Substitutions in a nanobody modelled against a TetR family regulator

One arginine on a helix of the target had a double role in the starting model, pairing with a glutamate of the binder while lying against a phenylalanine. The target was a TetR family transcriptional regulator from Actinomycetota, and the binder was a nanobody. All structures and outcomes described here were computed, not measured.

Target sequence: MRTPQQERSRATQQRLLDATVECLIEHGWSGTTTTLVAEKAGVSRGAQLHHYPTKAALVLAAVEHLAGRRAAEIRAEAASLPVRRLDRIVALLATAFTGPLYVAALEVWVAARTDPPLRAALVPLEARVGRELHRLAVDLLGADETQPGVRETVQATLDLLRGLGVANLLSDDGPRRRRILATWTANLATVLRPA

Starting nanobody: EVQLLESGGGLVQPGGSLRLSCAASGRTDGLYNMAWFRQAPGKERELVSEIYQLGTTFYADSVKGRFTISRDNSKNTLYLQMNSLKPEDTAVYYCNARESHWWGPTTYWGQGTLVTVSS

Predicted complex (target, then binder):
Amino acid sequence: MRTPQQERSRATQQRLLDATVECLIEHGWSGTTTTLVAEKAGVSRGAQLHHYPTKAALVLAAVEHLAGRRAAEIRAEAASLPVRRLDRIVALLATAFTGPLYVAALEVWVAARTDPPLRAALVPLEARVGRELHRLAVDLLGADETQPGVRETVQATLDLLRGLGVANLLSDDGPRRRRILATWTANLATVLRPA
Amino acid sequence: EVQLLESGGGLVQPGGSLRLSCAASGRTDGLYNMAWFRQAPGKERELVSEIYQLGTTFYADSVKGRFTISRDNSKNTLYLQMNSLKPEDTAVYYCNARESHWWGPTTYWGQGTLVTVSS
Repeated sequence: MRTPQQERSRATQQRLLDATVECLIEHGWSGTTTTLVAEKAGVSRGAQLHHYPTKAALVLAAVEHLAGRRAAEIRAEAASLPVRRLDRIVALLATAFTGPLYVAALEVWVAARTDPPLRAALVPLEARVGRELHRLAVDLLGADETQPGVRETVQATLDLLRGLGVANLLSDDGPRRRRILATWTANLATVLRPA
Repeated sequence: EVQLLESGGGLVQPGGSLRLSCAASGRTDGLYNMAWFRQAPGKERELVSEIYQLGTTFYADSVKGRFTISRDNSKNTLYLQMNSLKPEDTAVYYCNARESHWWGPTTYWGQGTLVTVSS
């Protein structure tokens, strides 16, 4: 059980992570500073430095925190469905790759390409988040990864959804994406539900 | 932060058609789902159709083949094309949108637009 001191420290960490996400959405990677985040969080610079001493540490903690929350939201929504139809599960998983939170994550990935300290920290984070998202997909799809090709099919599904998320930022062609997802879901059904 | 304004309701004869519009304003880029609900007098509000941001659509059985949902992201507008209307389709139609935030999903509702199908 946490002490009152530990509860206050955790609340401060939470405020810093929330403010970081807001800054990333509003200002992008380059416009986000630890000073701006501390100001938005209502946290002193000393407390901010104590918890997250660098921009990279702060941003990556925020990304991982948000990824966990997003996964929990998707899992809760799936649990409320009366029947776990494959097309509804695919539609729910797709929401992980939409909206301003997805854009913030992409900005971090792009920034890491030319920022070696950020890249070195991001690679292991990406691996952890990727494993969590893969596990979520396996659970929701009811996939048995001991069967040949199933693991790769789940990986391909997530990559397809990620790519459609990027395309969605650039073009408004919902009918095209709907047709792609319908076709993929039918193929997915044949792999995941053996005859 | 999101406002939804429906239009296009009215009186129509059985077999007729109407197109409902829902203009969304404010911060709309985080909306992962938009939908039409309807509520007939004395009944509970029910889902008619929904569309996810990547384009997947779902319909209530009672409207499949007659109603078509679509979204124009450039205009931030949701549409419901209603064909082959029946008296049973008489209801107030509500636009709905869902947004995922840190605090959990935020749901937005429009004020509703009345559709009356009668001779």

Residues are numbered sequentially along each chain, without an antibody numbering scheme. The arginine was R88, and its partners were E50 and F58 in the nanobody's CDR2. The rest of that loop reached the target around A91, T98 and R178, while CDR1 met E77, T95 and P100, and CDR3 met D18, R70, E73 and E77. Each design was built on and compared with the baseline, the best sequence up to that point.

With D29V in CDR1, predicted binding suffered badly. The aspartate had rested against the target's P100, and the valine variant could not be placed with confidence. A hydrophobic residue might seem a natural partner for proline, but branching may have disturbed the loop.

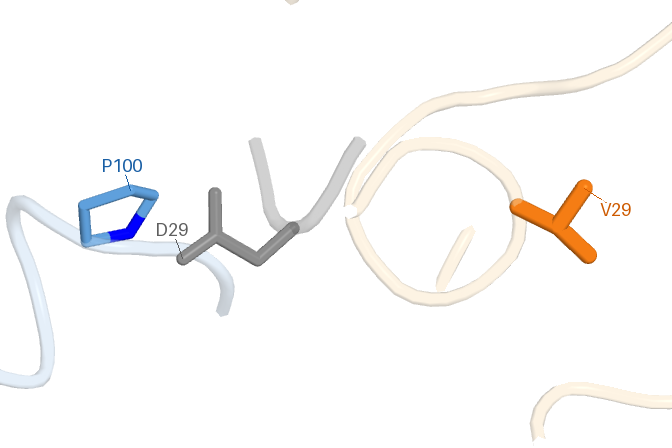
D29V overlaid on the earlier pose near the target's P100, with the old side chain gray, the new one orange and target residues blue. The close-ups each come from a single predicted structure, whose polar contacts are dashed; the description keeps to bonds found in a majority of the models.

When W102L was introduced in CDR3, the modelled complex was much weaker. The tryptophan had lain against the target's D18, and no reliable pose emerged with leucine. In this version of the loop, the smaller side chain may have been unable to replace the ring's broad surface.

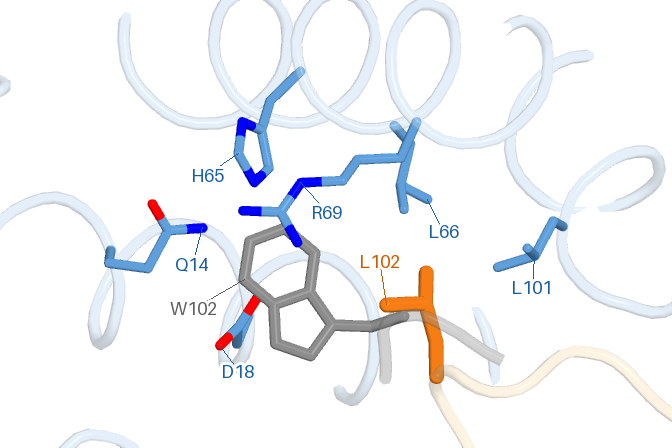
W102L overlaid on the earlier pose, near the target's D18, L66 and R69.

Between the baseline and a design with Y32F, S100D and P105D, the predictions favored the baseline by a wide margin. The binder's Y32 had hydrogen-bonded to the target's E77 and S100 to E73, which P105 only grazed. The new pose was uncertain. Removing the tyrosine hydroxyl and bringing carboxylates toward E73 were both plausible costs, though they could not be separated.

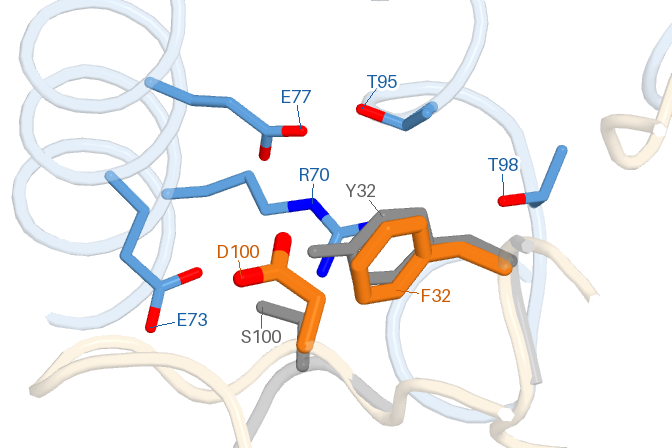
Y32F and S100D overlaid on the earlier pose, near the target's R70, E73 and E77.

Introducing G30S in CDR1 gave far looser predicted binding. The glycine had only brushed the target's P100, so its contacts did not explain the loss of a dependable pose. The loop may have needed a backbone conformation that glycine adopts more easily.

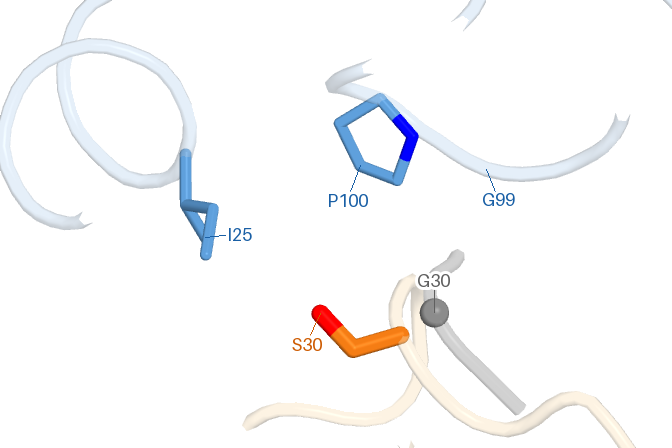
G30S beside the target's I25, G99 and P100.

Predicted affinity for the design with T56L, F58L and G104A went down sharply. In the baseline, T56 had touched the target's A91, F58 had covered D87, R88 and A91, and G104 had skimmed E73. The variant had no trustworthy placement. Losing the flat aromatic face was one possible cause among the substitutions.

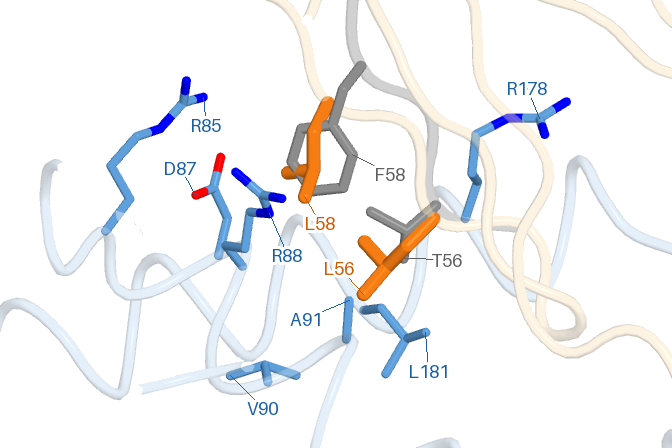
T56L and F58L near the target's D87, R88 and A91.

With Q53G, W102L and W103G introduced, the computed affinity rose. Position 53 in CDR2 gave up its hydrogen bond to the target's T98 and now lay lightly against N168 and R177. L102 kept the contact with D18 and added a backbone hydrogen bond to R69, while G103 brushed R69 in place of a tryptophan that had no steady partner. Since W102L alone had been costly, its effect evidently depended on context, perhaps on a more flexible neighbor. All three substitutions entered the baseline.

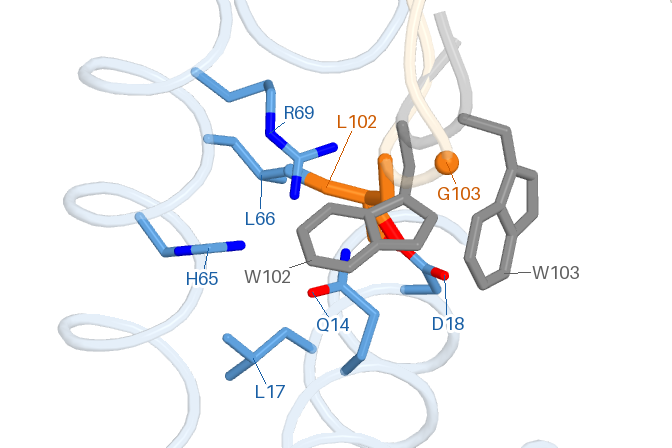
W102L and W103G near the target's D18, L66 and R69.

In the case of G55A in CDR2, predicted binding deteriorated severely. The glycine backbone had hydrogen-bonded to the target's R178, and the alanine variant found no convincing pose. Even a methyl group may have crowded this close approach or strained the turn.

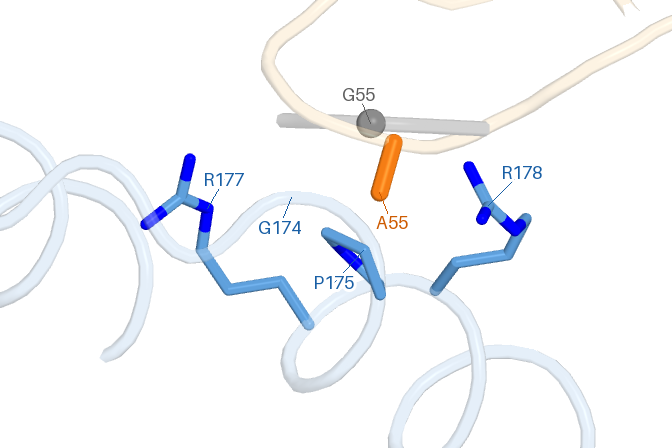
G55A overlaid on the earlier pose, near the target's R177 and R178.

When Y32A, L102V and P105G were introduced together, the complex was predicted to be far weaker. Y32 had bonded to the target's E77 and leaned on R70 and T95, L102 had met D18 and R69, and P105 had rested on E73. Each replacement was smaller, so lost packing was a reasonable inference, but the uncertain pose could not show which loss mattered.

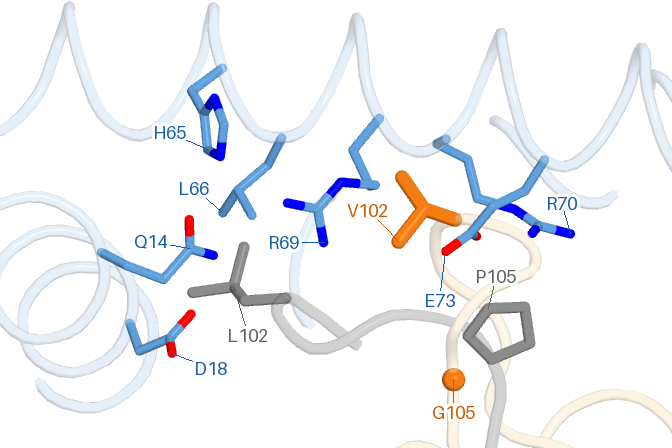
L102V and P105G overlaid on the earlier pose, near the target's D18, R69 and E73.

Of the baseline and the G104R design, the variant was by far the better predicted binder. Glycine had made only glancing contact with the target's R69 and E73. Arginine formed a salt bridge with D18, and its backbone hydrogen-bonded to E73. These gains apparently outweighed the like charge of nearby R69 and the loss of a hydrogen bond from the binder's S100 to R70. G104R was carried forward.

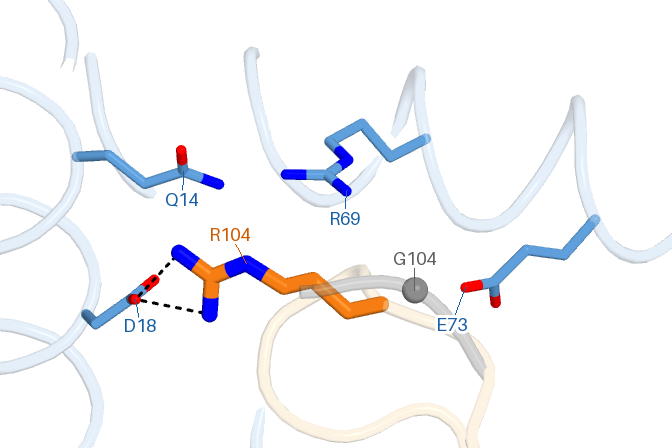
G104R among the target's D18, R69 and E73.

Introducing L54E in CDR2 loosened modelled binding greatly. The leucine had nestled among the target's A94, T98, L164, N168 and R177, with a backbone hydrogen bond to R177. Glutamate gave no credible pose, probably because this partly hydrophobic patch accommodated a charge poorly, despite the nearby arginine.

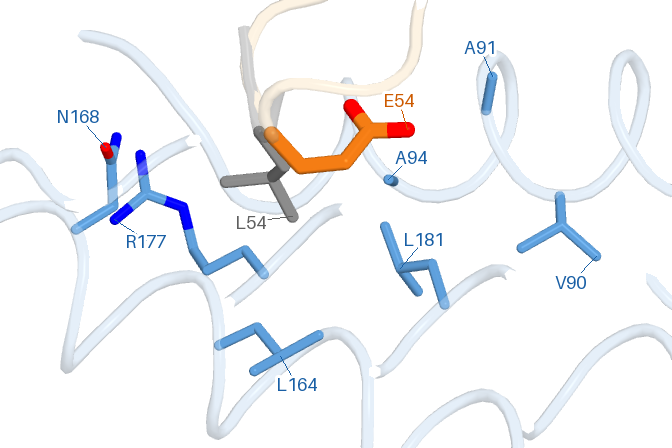
L54E overlaid on the earlier pose, near the target's A94, L164 and R177.

Predicted affinity for the design with L54Y, T56Q and F58R dropped steeply. The original residues had covered the target from D87 and A91 across to L164, and the model could not settle on a pose for their replacements. Tyrosine may have been too bulky for the leucine's place, or the new arginine repelled by the target's R88, but neither was tested alone.

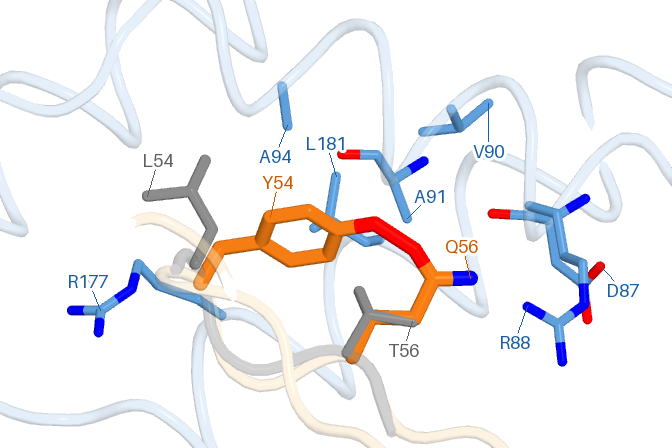
L54Y and T56Q overlaid on the earlier pose, near the target's A91, A94 and R177.

With R104K introduced, the expected affinity fell a long way. Lysine merely grazed the target's R69, keeping neither the salt bridge with D18 nor the backbone bond to E73. Positive charge alone was therefore insufficient, and arginine's reach and broad guanidinium group may have mattered.

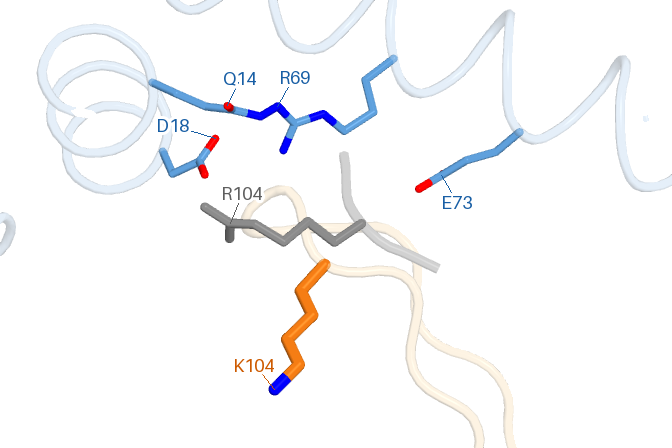
R104K near the target's D18, R69 and E73.

As for F58Y, predicted binding was heavily impaired. Phenylalanine had lain across the target's D87, R88 and A91, whereas tyrosine sat against R85 and R88, and the binder's Y52 lost contact with T95. The added hydroxyl seemed to displace the ring from its seat.

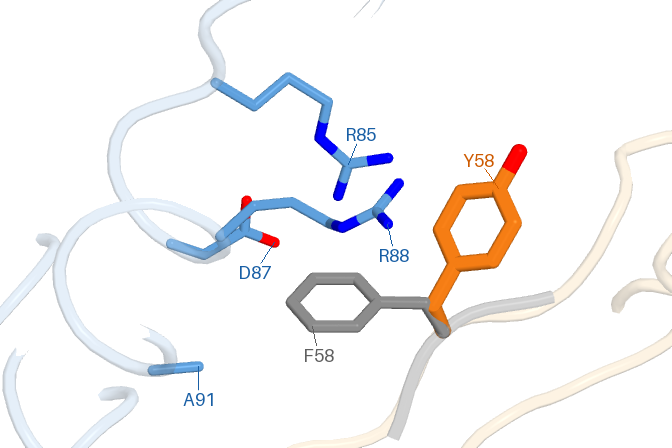
F58Y among the target's R85, D87, R88 and A91.

When R104N was introduced, the computed complex was weaker. The short, neutral asparagine only skimmed the target's R69 and E73, without arginine's bonds to D18 and E73. The penalty was milder than for lysine, again suggesting that charge was not the whole explanation.

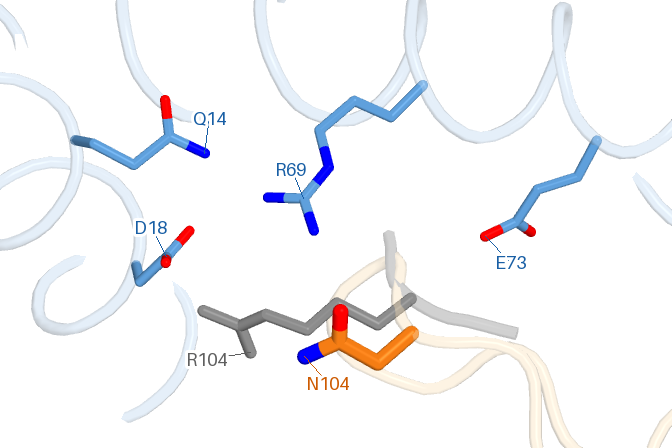
R104N near the target's D18, R69 and E73.

Of the baseline and the G103A design, the baseline was the better predicted binder. Glycine had lightly touched the target's L66, R69 and E73, and alanine did the same with D18 and R69. The clearer changes were next door, where L102 left D18, and R104 moved away from R69 and lost its backbone bond to E73. Glycine probably allowed the loop shape that positioned these neighbors.

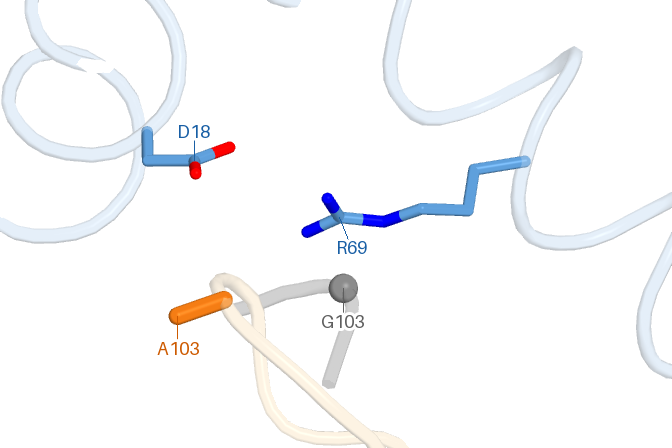
G103A near the target's D18 and R69, with the old binder overlaid on the new pose.

Introducing Y32Q, L102I and G103N gave much looser binding in the prediction. Q32 hydrogen-bonded to the target's T98, abandoning the tyrosine's contacts with R70, E77 and T95. I102 kept V21 but traded D18 and E22 for H65, L66 and R69, and N103 only brushed D18. The binder's S100 also left R70, and R104 lost its bond to E73. The new contacts apparently did not compensate, though no single substitution could be blamed.

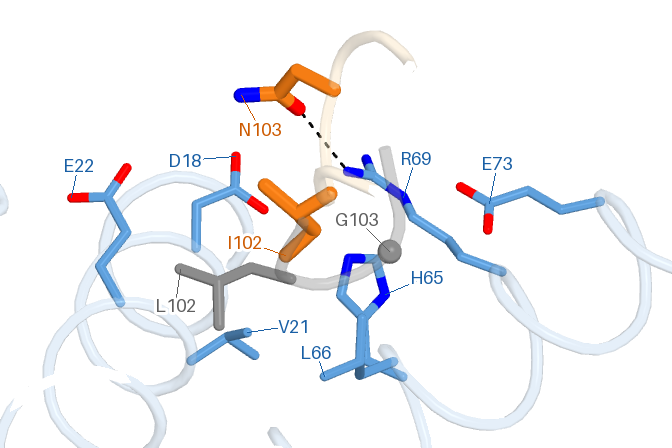
L102I and G103N near the target's D18, V21, H65, L66 and R69.

Predicted affinity for the P105T design went up. Proline had simply rested against the target's E73, whereas threonine hydrogen-bonded to it through both backbone and side chain. Its amide hydrogen and hydroxyl, both absent from proline, suited a carboxylate. Elsewhere, the binder's D29 regained contact with P100 and Y32 left R70. P105T was retained.

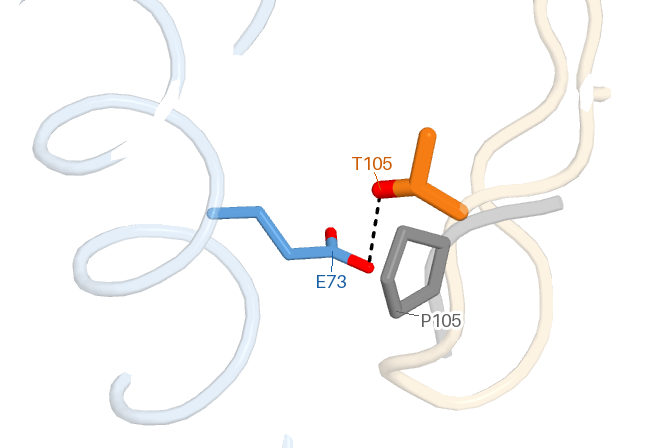
P105T beside the target's E73.

This design was the best overall, carrying Q53G, W102L, W103G, G104R and P105T. It had a confidently modelled interface and was predicted to bind far better than the starting nanobody.

Final nanobody: EVQLLESGGGLVQPGGSLRLSCAASGRTDGLYNMAWFRQAPGKERELVSEIYGLGTTFYADSVKGRFTISRDNSKNTLYLQMNSLKPEDTAVYYCNARESHLGRTTTYWGQGTLVTVSS

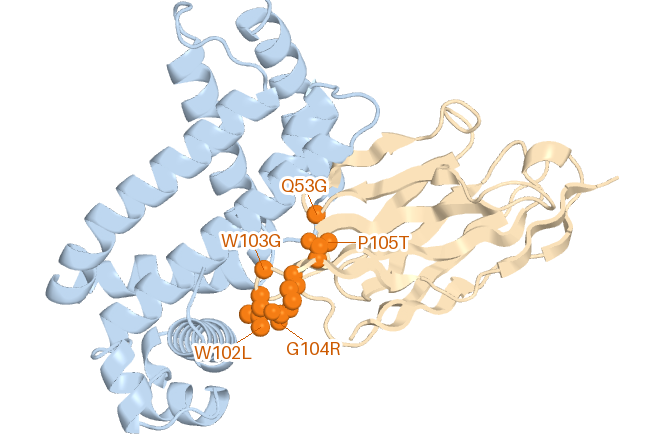
The final complex, with the target pale blue, the binder pale orange and side chains that differ from the start shown as orange spheres.

Against this target, the predictions favored a CDR2 with leucine at 54 in the patch around the target's A94 and L164, glycine at 55 beside R178, and phenylalanine at 58 over R88 and A91. The binder's E50 and R98 paired with the target's R88 and E77, and its framework N73 bonded to D172, although these positions were never varied. Y32 also bonded to E77, but was only replaced in combination.

In CDR3, the predictions favored hydrogen-bond donors around the target's E73, supplied by S100, T105 and the backbone of R104. They also favored a flexible glycine at 103, alongside which L102 lay against D18, V21 and E22. Arginine was the preferred residue at 104, although its salt bridge with D18 did not persist in the final model. The changes to avoid, by the same predictions, were a negative charge at 54, a hydroxyl on the ring at 58, valine at 29, lysine or asparagine at 104, and even small side chains in place of the glycines at 30, 55 and 103.